A binder for this site has to grip a surface rich in charged and polar groups: a β-strand with backbone available for hydrogen bonding, surrounded by acids, arginines and tyrosines. Water already serves such groups well, so displacing it calls for well-placed partners. The target is a dual OB-containing domain protein from Enterobacterales, or possibly one domain of it.

Target sequence: MNTDVIILSRTKMSGDKICVGGLDLNSGKMLRLLDNRASALTSAYPYSIGETYSIEFAERYQVAAPHVEDVAVYDYSLAKSFNKVDLDTIVHKHSGTYNNLSELFSGKLHWQNSKGYALESDPPEFSVQIAKINKILVRNGTDFQEFGSLNPRKVKYVGELDINRLPSRINPGTPIRFSLARPWDKDNNGIKVCYLQLSGVYI

Starting minibinder, 74 residues: RRNKLSLRSEGRRYEVDVEIEETRSGELSFSLEARDERTGRRRRRVDRAPASSDEGDILKAEVRLARRLLAEMP

The predicted pose of the binder on its target:
Amino acid sequence: MNTDVIILSRTKMSGDKICVGGLDLNSGKMLRLLDNRASALTSAYPYSIGETYSIEFAERYQVAAPHVEDVAVYDYSLAKSFNKVDLDTIVHKHSGTYNNLSELFSGKLHWQNSKGYALESDPPEFSVQIAKINKILVRNGTDFQEFGSLNPRKVKYVGELDINRLPSRINPGTPIRFSLARPWDKDNNGIKVCYLQLSGVYI
Amino acid sequence: RRNKLSLRSEGRRYEVDVEIEETRSGELSFSLEARDERTGRRRRRVDRAPASSDEGDILKAEVRLARRLLAEMP
Repeated sequence: MNTDVIILSRTKMSGDKICVGGLDLNSGKMLRLLDNRASALTSAYPYSIGETYSIEFAERYQVAAPHVEDVAVYDYSLAKSFNKVDLDTIVHKHSGTYNNLSELFSGKLHWQNSKGYALESDPPEFSVQIAKINKILVRNGTDFQEFGSLNPRKVKYVGELDINRLPSRINPGTPIRFSLARPWDKDNNGIKVCYLQLSGVYI
Repeated sequence: RRNKLSLRSEGRRYEVDVEIEETRSGELSFSLEARDERTGRRRRRVDRAPASSDEGDILKAEVRLARRLLAEMP
């Protein structure tokens, strides 16, 4: 069994915490890498996008949709330095194609103020997907938004690379990593939702 | 209550399936099955460990028990 994981995303969380996403090269499963107690990683962890790590890990006992990708990592070592060919091959192989942002996550997104989220009460069965969108997405502040729409849907960029270093527009056919944030009661009304995020652009 | 681990022992990779049940005494019963991916050889153990409300403690215990099981693999 191959436990090698290619790193797809590294996003900042509150404090010094990070969220690291990868793909298990043996199983083809998307993974969210946690520490050996299944807690969020610190920024001291060396994972970098496009690197491949050999890992020892366990799945979690307390898993609720959509966040089913979590693994607790007990050992990790760099197996392969950054490789653009590997990264490009993997993100194209594991991407779906969608007409617009509303089709993501099995169509279980809800939209308010042009922002998308999933409900805890009716979650999709996964929290990470790589997708190609058949619309141009245009940078606007910290968001990307659908071009040429009367009511454009927006998605917040949370990737590690400064958004201003990305192209101002993402063309159809570009693999994009979308993710759902952990449940959050942003409005303090007793209802937690999982906000849609754009966590990686692969050019 | 099931979990799966991917661990290495002596340069080999193993998949370890774990099932946990709470006993009447309040301890956890861990049923572990290791499979050598190359040969398909299997080995099983049932072990116990203290219960905990902290998932990190349960994960630490299961990894410890799994490593003990892997040390018995030929």

Nothing here is measured; the structures and the effects on binding all come from a predictive model.

The binder's first strand initially pairs with target Phe57 and Glu59, while its helix meets target Arg37, Tyr61 and Tyr74. All mutations are in the binder, and each design is built on the running best and compared with it.

In which direction do L5V and V63S push binding? Leu5, on the binder's first strand, rests against target Ala58, and Val63, on the helix, against target Tyr74.

Result: Downward, in the prediction, so the starting design stays. The model cannot place the variant reliably. Both side chains shrink, which may cost nonpolar contact.

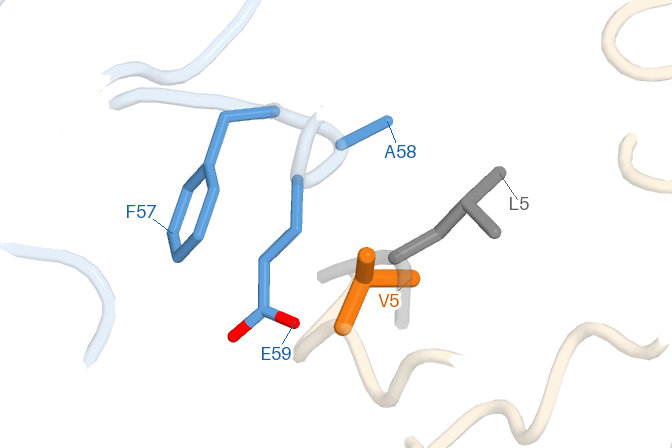
L5V overlaid on the earlier pose, with the old side chain gray, the new one orange, and target Phe57, Ala58 and Glu59 blue. The close-ups each come from a single predicted structure, whose polar contacts are dashed; the text counts only contacts that most of the models share.

What do R8T, E15R, E55P and L59F mean for binding? On the binder's strands, Arg8 hydrogen-bonds to target Ser54 and Glu56, and Glu15 touches target Met1. On its helix, Glu55 forms a salt bridge with target Arg60, and Leu59 touches target Tyr61.

Result: Reduced predicted binding, and none is kept. No dependable complex emerges. Proline cannot make Glu55's salt bridge, one of several possible causes.

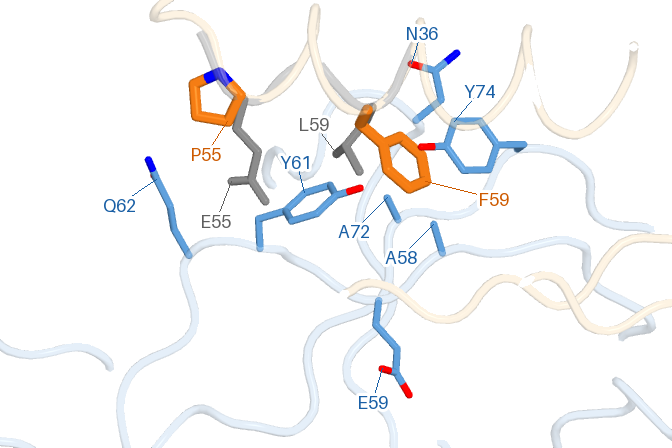
L59F and E55P overlaid on the earlier pose, near target Tyr61, Gln62 and Tyr74.

Is the I20L, E37L, E62D variant predicted to be the better binder? Binder Ile20, on the second strand, and Glu62, on the helix, both touch target Tyr61, with Glu62 also hydrogen-bonding to it. The binder's loop residue Glu37 bonds to the backbone of target Met1.

Result: Yes, predicted far better, and it becomes the running best. Leu20 and Asp62 preserve their predecessors' contacts, while Leu37 lets go of the target. The shorter acid may fit the tyrosine more neatly, but the contacts do not explain so large a gain.

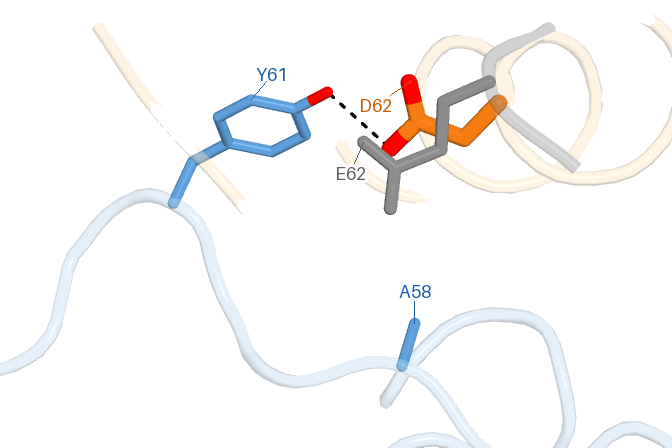
E62D beside target Ala58 and Tyr61.

Which way do R8N, D57E and L59N move binding? Binder Arg8 now reaches target Asp4 as well as Ser54 and Glu56. On the helix, Asp57 pairs with target Arg37, and Leu59 lies against target Tyr61.

Result: Steeply downward, as modelled, and all are dropped. The binding mode becomes uncertain. The asparagines give up a positive charge and a greasy surface, either of which could matter.

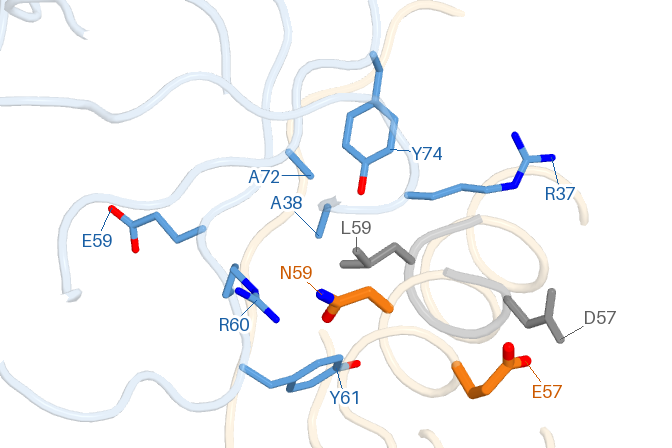
L59N and D57E with target Arg37, Tyr61 and Tyr74.

What is the binding consequence of L59F, D62N and V63A? Along the binder's helix, Leu59 and Asp62 contact target Tyr61, and Val63 contacts target Tyr74.

Result: Greatly reduced predicted binding, so the running best stands. There is no trustworthy pose to inspect, but changing bulk and charge together may spoil the fit around both tyrosines.

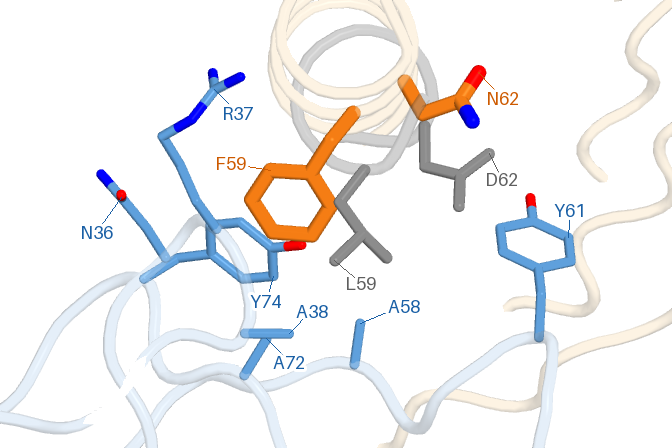
L59F and D62N superimposed on the earlier pose, near target Tyr61 and Tyr74.

Do F30I and D54E make a better binder? Phe30, on the binder's third strand, has no lasting target contact, while Asp54, in a loop, forms a salt bridge with target Arg37.

Result: Yes, predicted better, and both carry forward. Ile30 also stays off the interface, and Glu54 only grazes the arginine, so the contacts leave this gain unexplained.

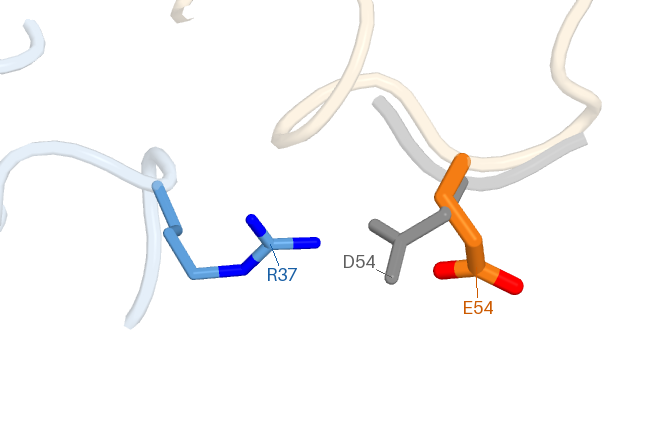
D54E beside target Arg37.

In which direction does E55D push binding? Binder Glu55 lies along target Arg60, pairs with its charge, and hydrogen-bonds to the backbone of target Tyr61.

Result: Sharply downward, by prediction, so Glu55 stays. Asp55 keeps the salt bridge and touches the tyrosine, but loses the backbone bond and the packing against the arginine. Binder Asn3 also loses hold of target Arg60, and binder Lys60 ends up near the like-charged target Arg37. Glutamate's extra methylene apparently supplies reach that charge alone cannot replace.

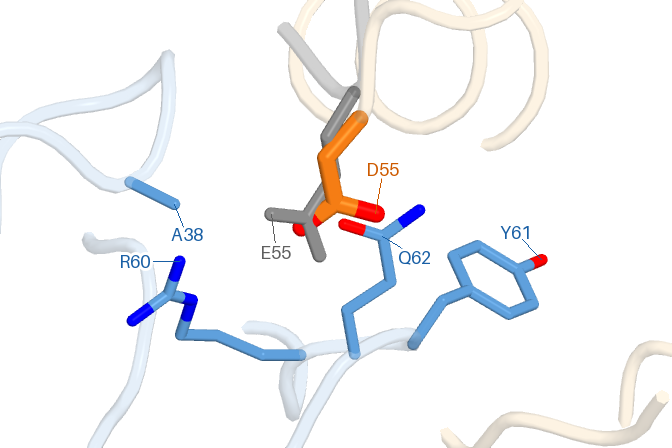
E55D with target Arg60, Tyr61 and Gln62.

How does R2K affect binding? Arg2, early in the binder's first strand, just brushes target Tyr61.

Result: Enhanced predicted binding, giving a new running best. Lys2 keeps the charge and the same glancing contact, so no cause is evident.

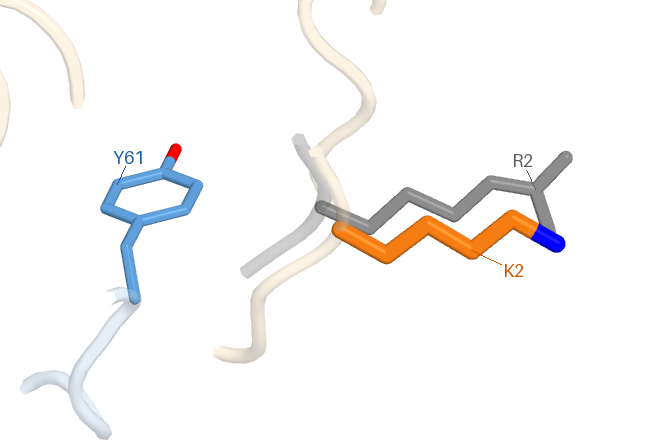
R2K beside target Tyr61.

Is the L7N, E54D variant expected to bind better? Binder Leu7, on the first strand, leans on target Glu56, while binder Glu54 skims target Arg37.

Result: No, predicted far worse, and it is discarded. The model settles on no clear arrangement. Since earlier designs accommodate Asp54, suspicion falls on Asn7, which is more polar and less suited to a strand than leucine.

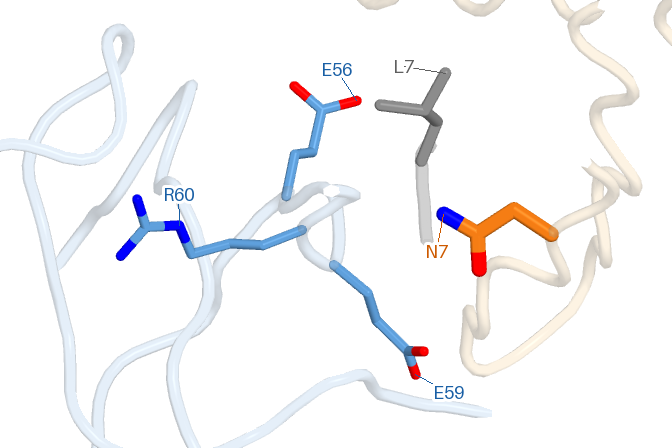
L7N overlaid on the earlier pose, with target Glu56, Glu59 and Arg60.

Where do N3G, S6N, L20I and K60L take binding? Binder Asn3 bonds to the target backbone at Glu59 and Arg60, and binder Ser6 pairs with target Phe57. The binder's Leu20 touches target Tyr61, and its Lys60 scarcely reaches target Tyr74.

Result: Far downward, in the model, and none survives. The pose is unreliable. Glycine cannot supply Asn3's side-chain contacts and may loosen the strand, though the other mutations could contribute.

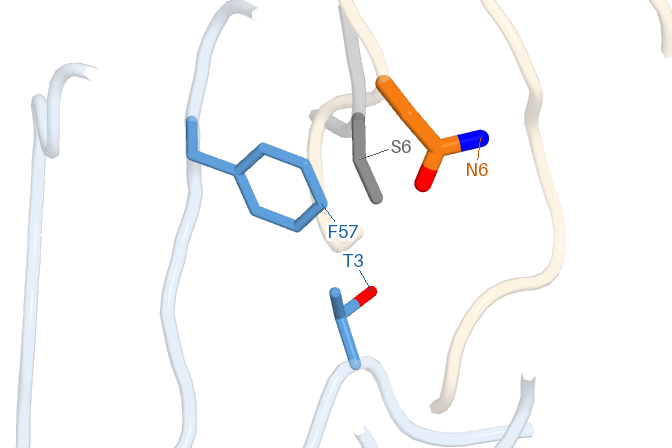
S6N superimposed on the earlier pose, near target Thr3 and Phe57.

What follows for binding from R13L and D62N? Arg13, on the binder's second strand, hydrogen-bonds to target Thr3 and touches target Met1, Asn2 and Asn26. Binder Asp62 bonds to target Tyr61.

Result: Much weaker predicted binding, leaving the running best in place. No convincing complex forms. Leucine lacks arginine's hydrogen-bonding group, and neutral asparagine may be a poorer partner for the tyrosine.

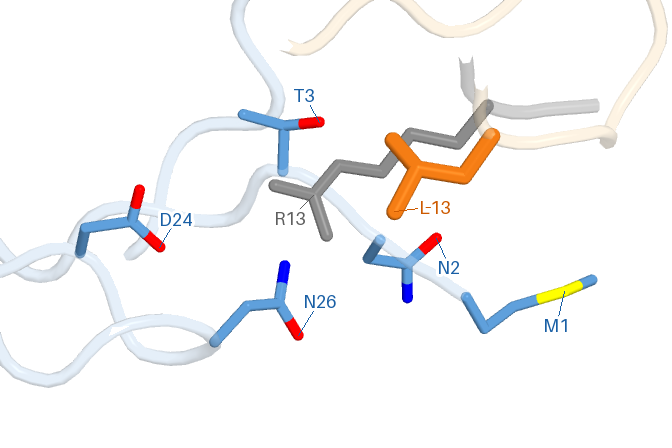
R13L overlaid on the earlier pose, near target Met1, Asn2, Thr3 and Asn26.

Do K2R, S6F, E10R and E54D yield the better binder? Binder Lys2 and Glu54 lightly touch target Tyr61 and Arg37, respectively. Binder Ser6 pairs with target Phe57, and the binder's loop residue Glu10 has no steady partner on the target.

Result: Yes, predicted better, and all four are adopted. Phe6 keeps the backbone pairing and lies against both target Phe57 and Glu59, while Asp54 regains its salt bridge. Arg2 still only brushes the target, and Arg10 makes no lasting contact. Broader packing and the restored bridge may help, but neither is tested alone.

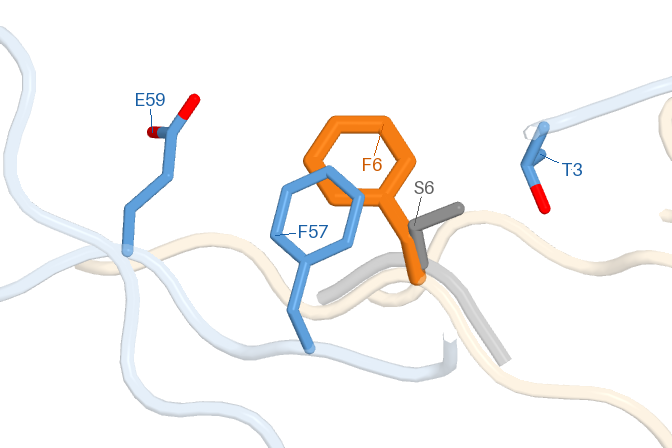
S6F with target Thr3, Phe57 and Glu59.

In which direction do L20Y and D62T push binding? Binder Leu20 and Asp62 both sit against target Tyr61, the aspartate adding a hydrogen bond.

Result: Strongly downward, as computed, so both are rejected. The binder's placement is uncertain. A bulky ring may crowd the target tyrosine, and threonine may be a poor substitute for the acid.

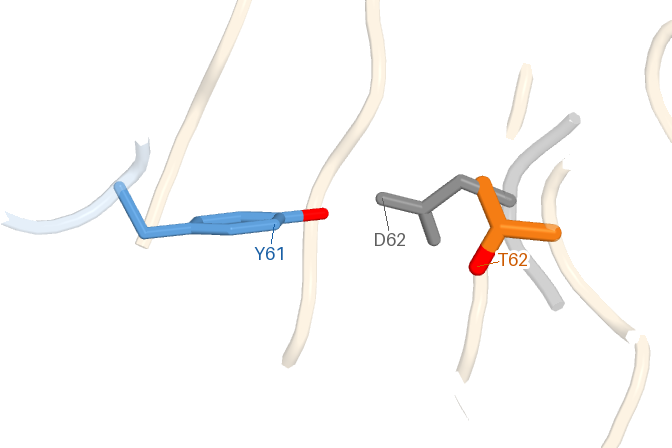
D62T superimposed on the earlier pose, beside target Tyr61.

What do R38E and R68A do to binding? Neither Arg38, in a binder loop, nor Arg68, on the helix, consistently touches the target.

Result: Essentially unaltered predicted binding, and the running best is retained. Glu38 and Ala68 also stay clear of the interface, which probably explains why the charge changes matter so little.

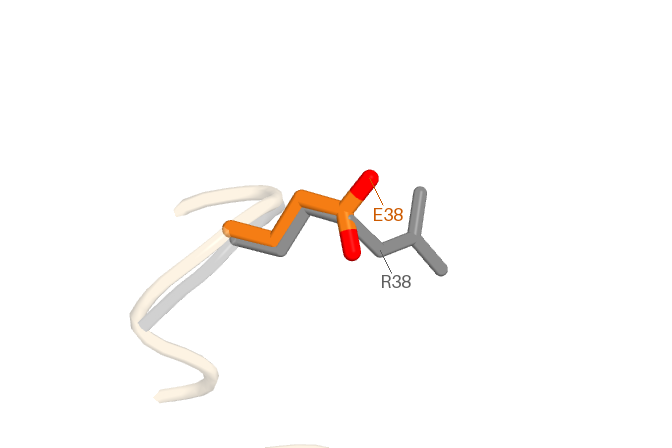
R38E, with no target residue near enough to draw.

Is the R13L, E55I, D57Y, V63W variant predicted to bind better? Binder Arg13, Glu55 and Asp57 now form salt bridges with target Asp4, Arg60 and Arg37, respectively, and binder Val63 meets target Tyr74.

Result: No, predicted far worse, and it is set aside. The model offers no firm pose. Removing those charge pairs while inserting a large tryptophan plausibly disrupts several parts of the interface.

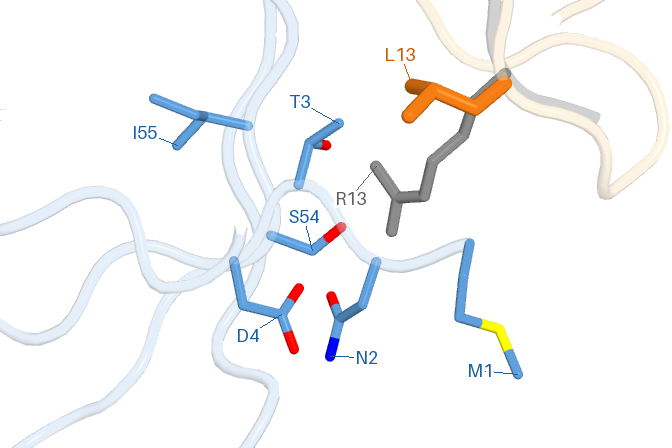
R13L overlaid on the earlier pose, near target Thr3, Asp4 and Ser54.

Which way does I30F move binding? Ile30, on the binder's third strand, makes no persistent target contact.

Result: Nowhere; predicted binding stays about level, and Ile30 remains. Phe30 is likewise off the interface, although binder Leu59 gains a backbone hydrogen bond to target Tyr74. Either hydrophobic side chain seems acceptable here.

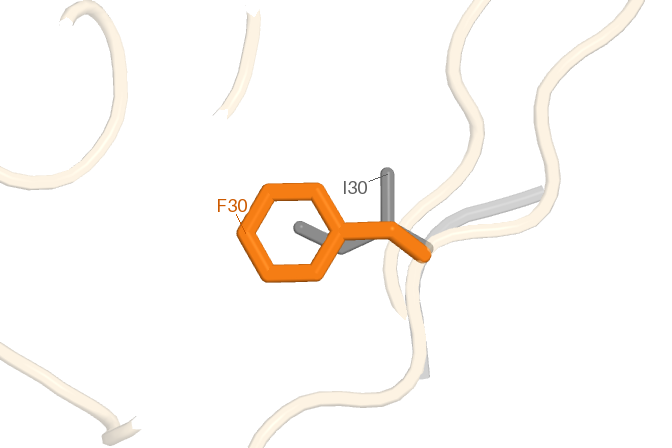
I30F, with no target residue close enough to show.

The best design overall is the one produced by K2R, S6F, E10R and E54D. It differs from the start by S6F, E10R, I20L, F30I, E37L and E62D, and is predicted to bind far better, with a confidently modelled interface.

Final sequence: RRNKLFLRSRGRRYEVDVELEETRSGELSISLEARDLRTGRRRRRVDRAPASSDEGDILKADVRLARRLLAEMP

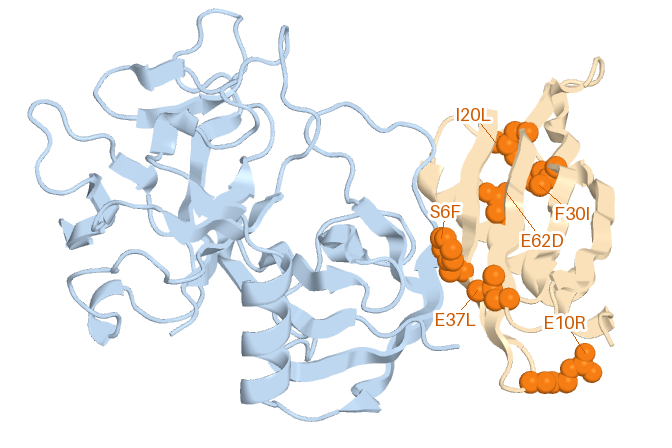
The final complex, with the target pale blue, the binder pale orange, and side chains that differ from the start as orange spheres.

The predictions favor a binder whose first strand pairs with target Phe57 and Glu59, carrying a hydrogen-bonding Asn3, leucines at 5 and 7, and an aromatic ring at 6. Around target Tyr61 they favor aliphatic binder residues (Leu20, Ile58, Leu59) and a short acid at 62, with Val63 against target Tyr74. Complementary charges complete the interface: binder Arg8 and Arg13 for target Asp4, Arg67 for target Glu56, and acids at 54 and 57 for target Arg37.

The clearest preference is for glutamate at binder position 55, long enough to engage both target Arg60 and the backbone of target Tyr61. The predictions argue against shortening it. With less certainty, since those mutations come in groups, they also disfavor neutralizing the interface charges, making its nonpolar contacts polar, or putting large rings at binder positions 20, 59 and 63.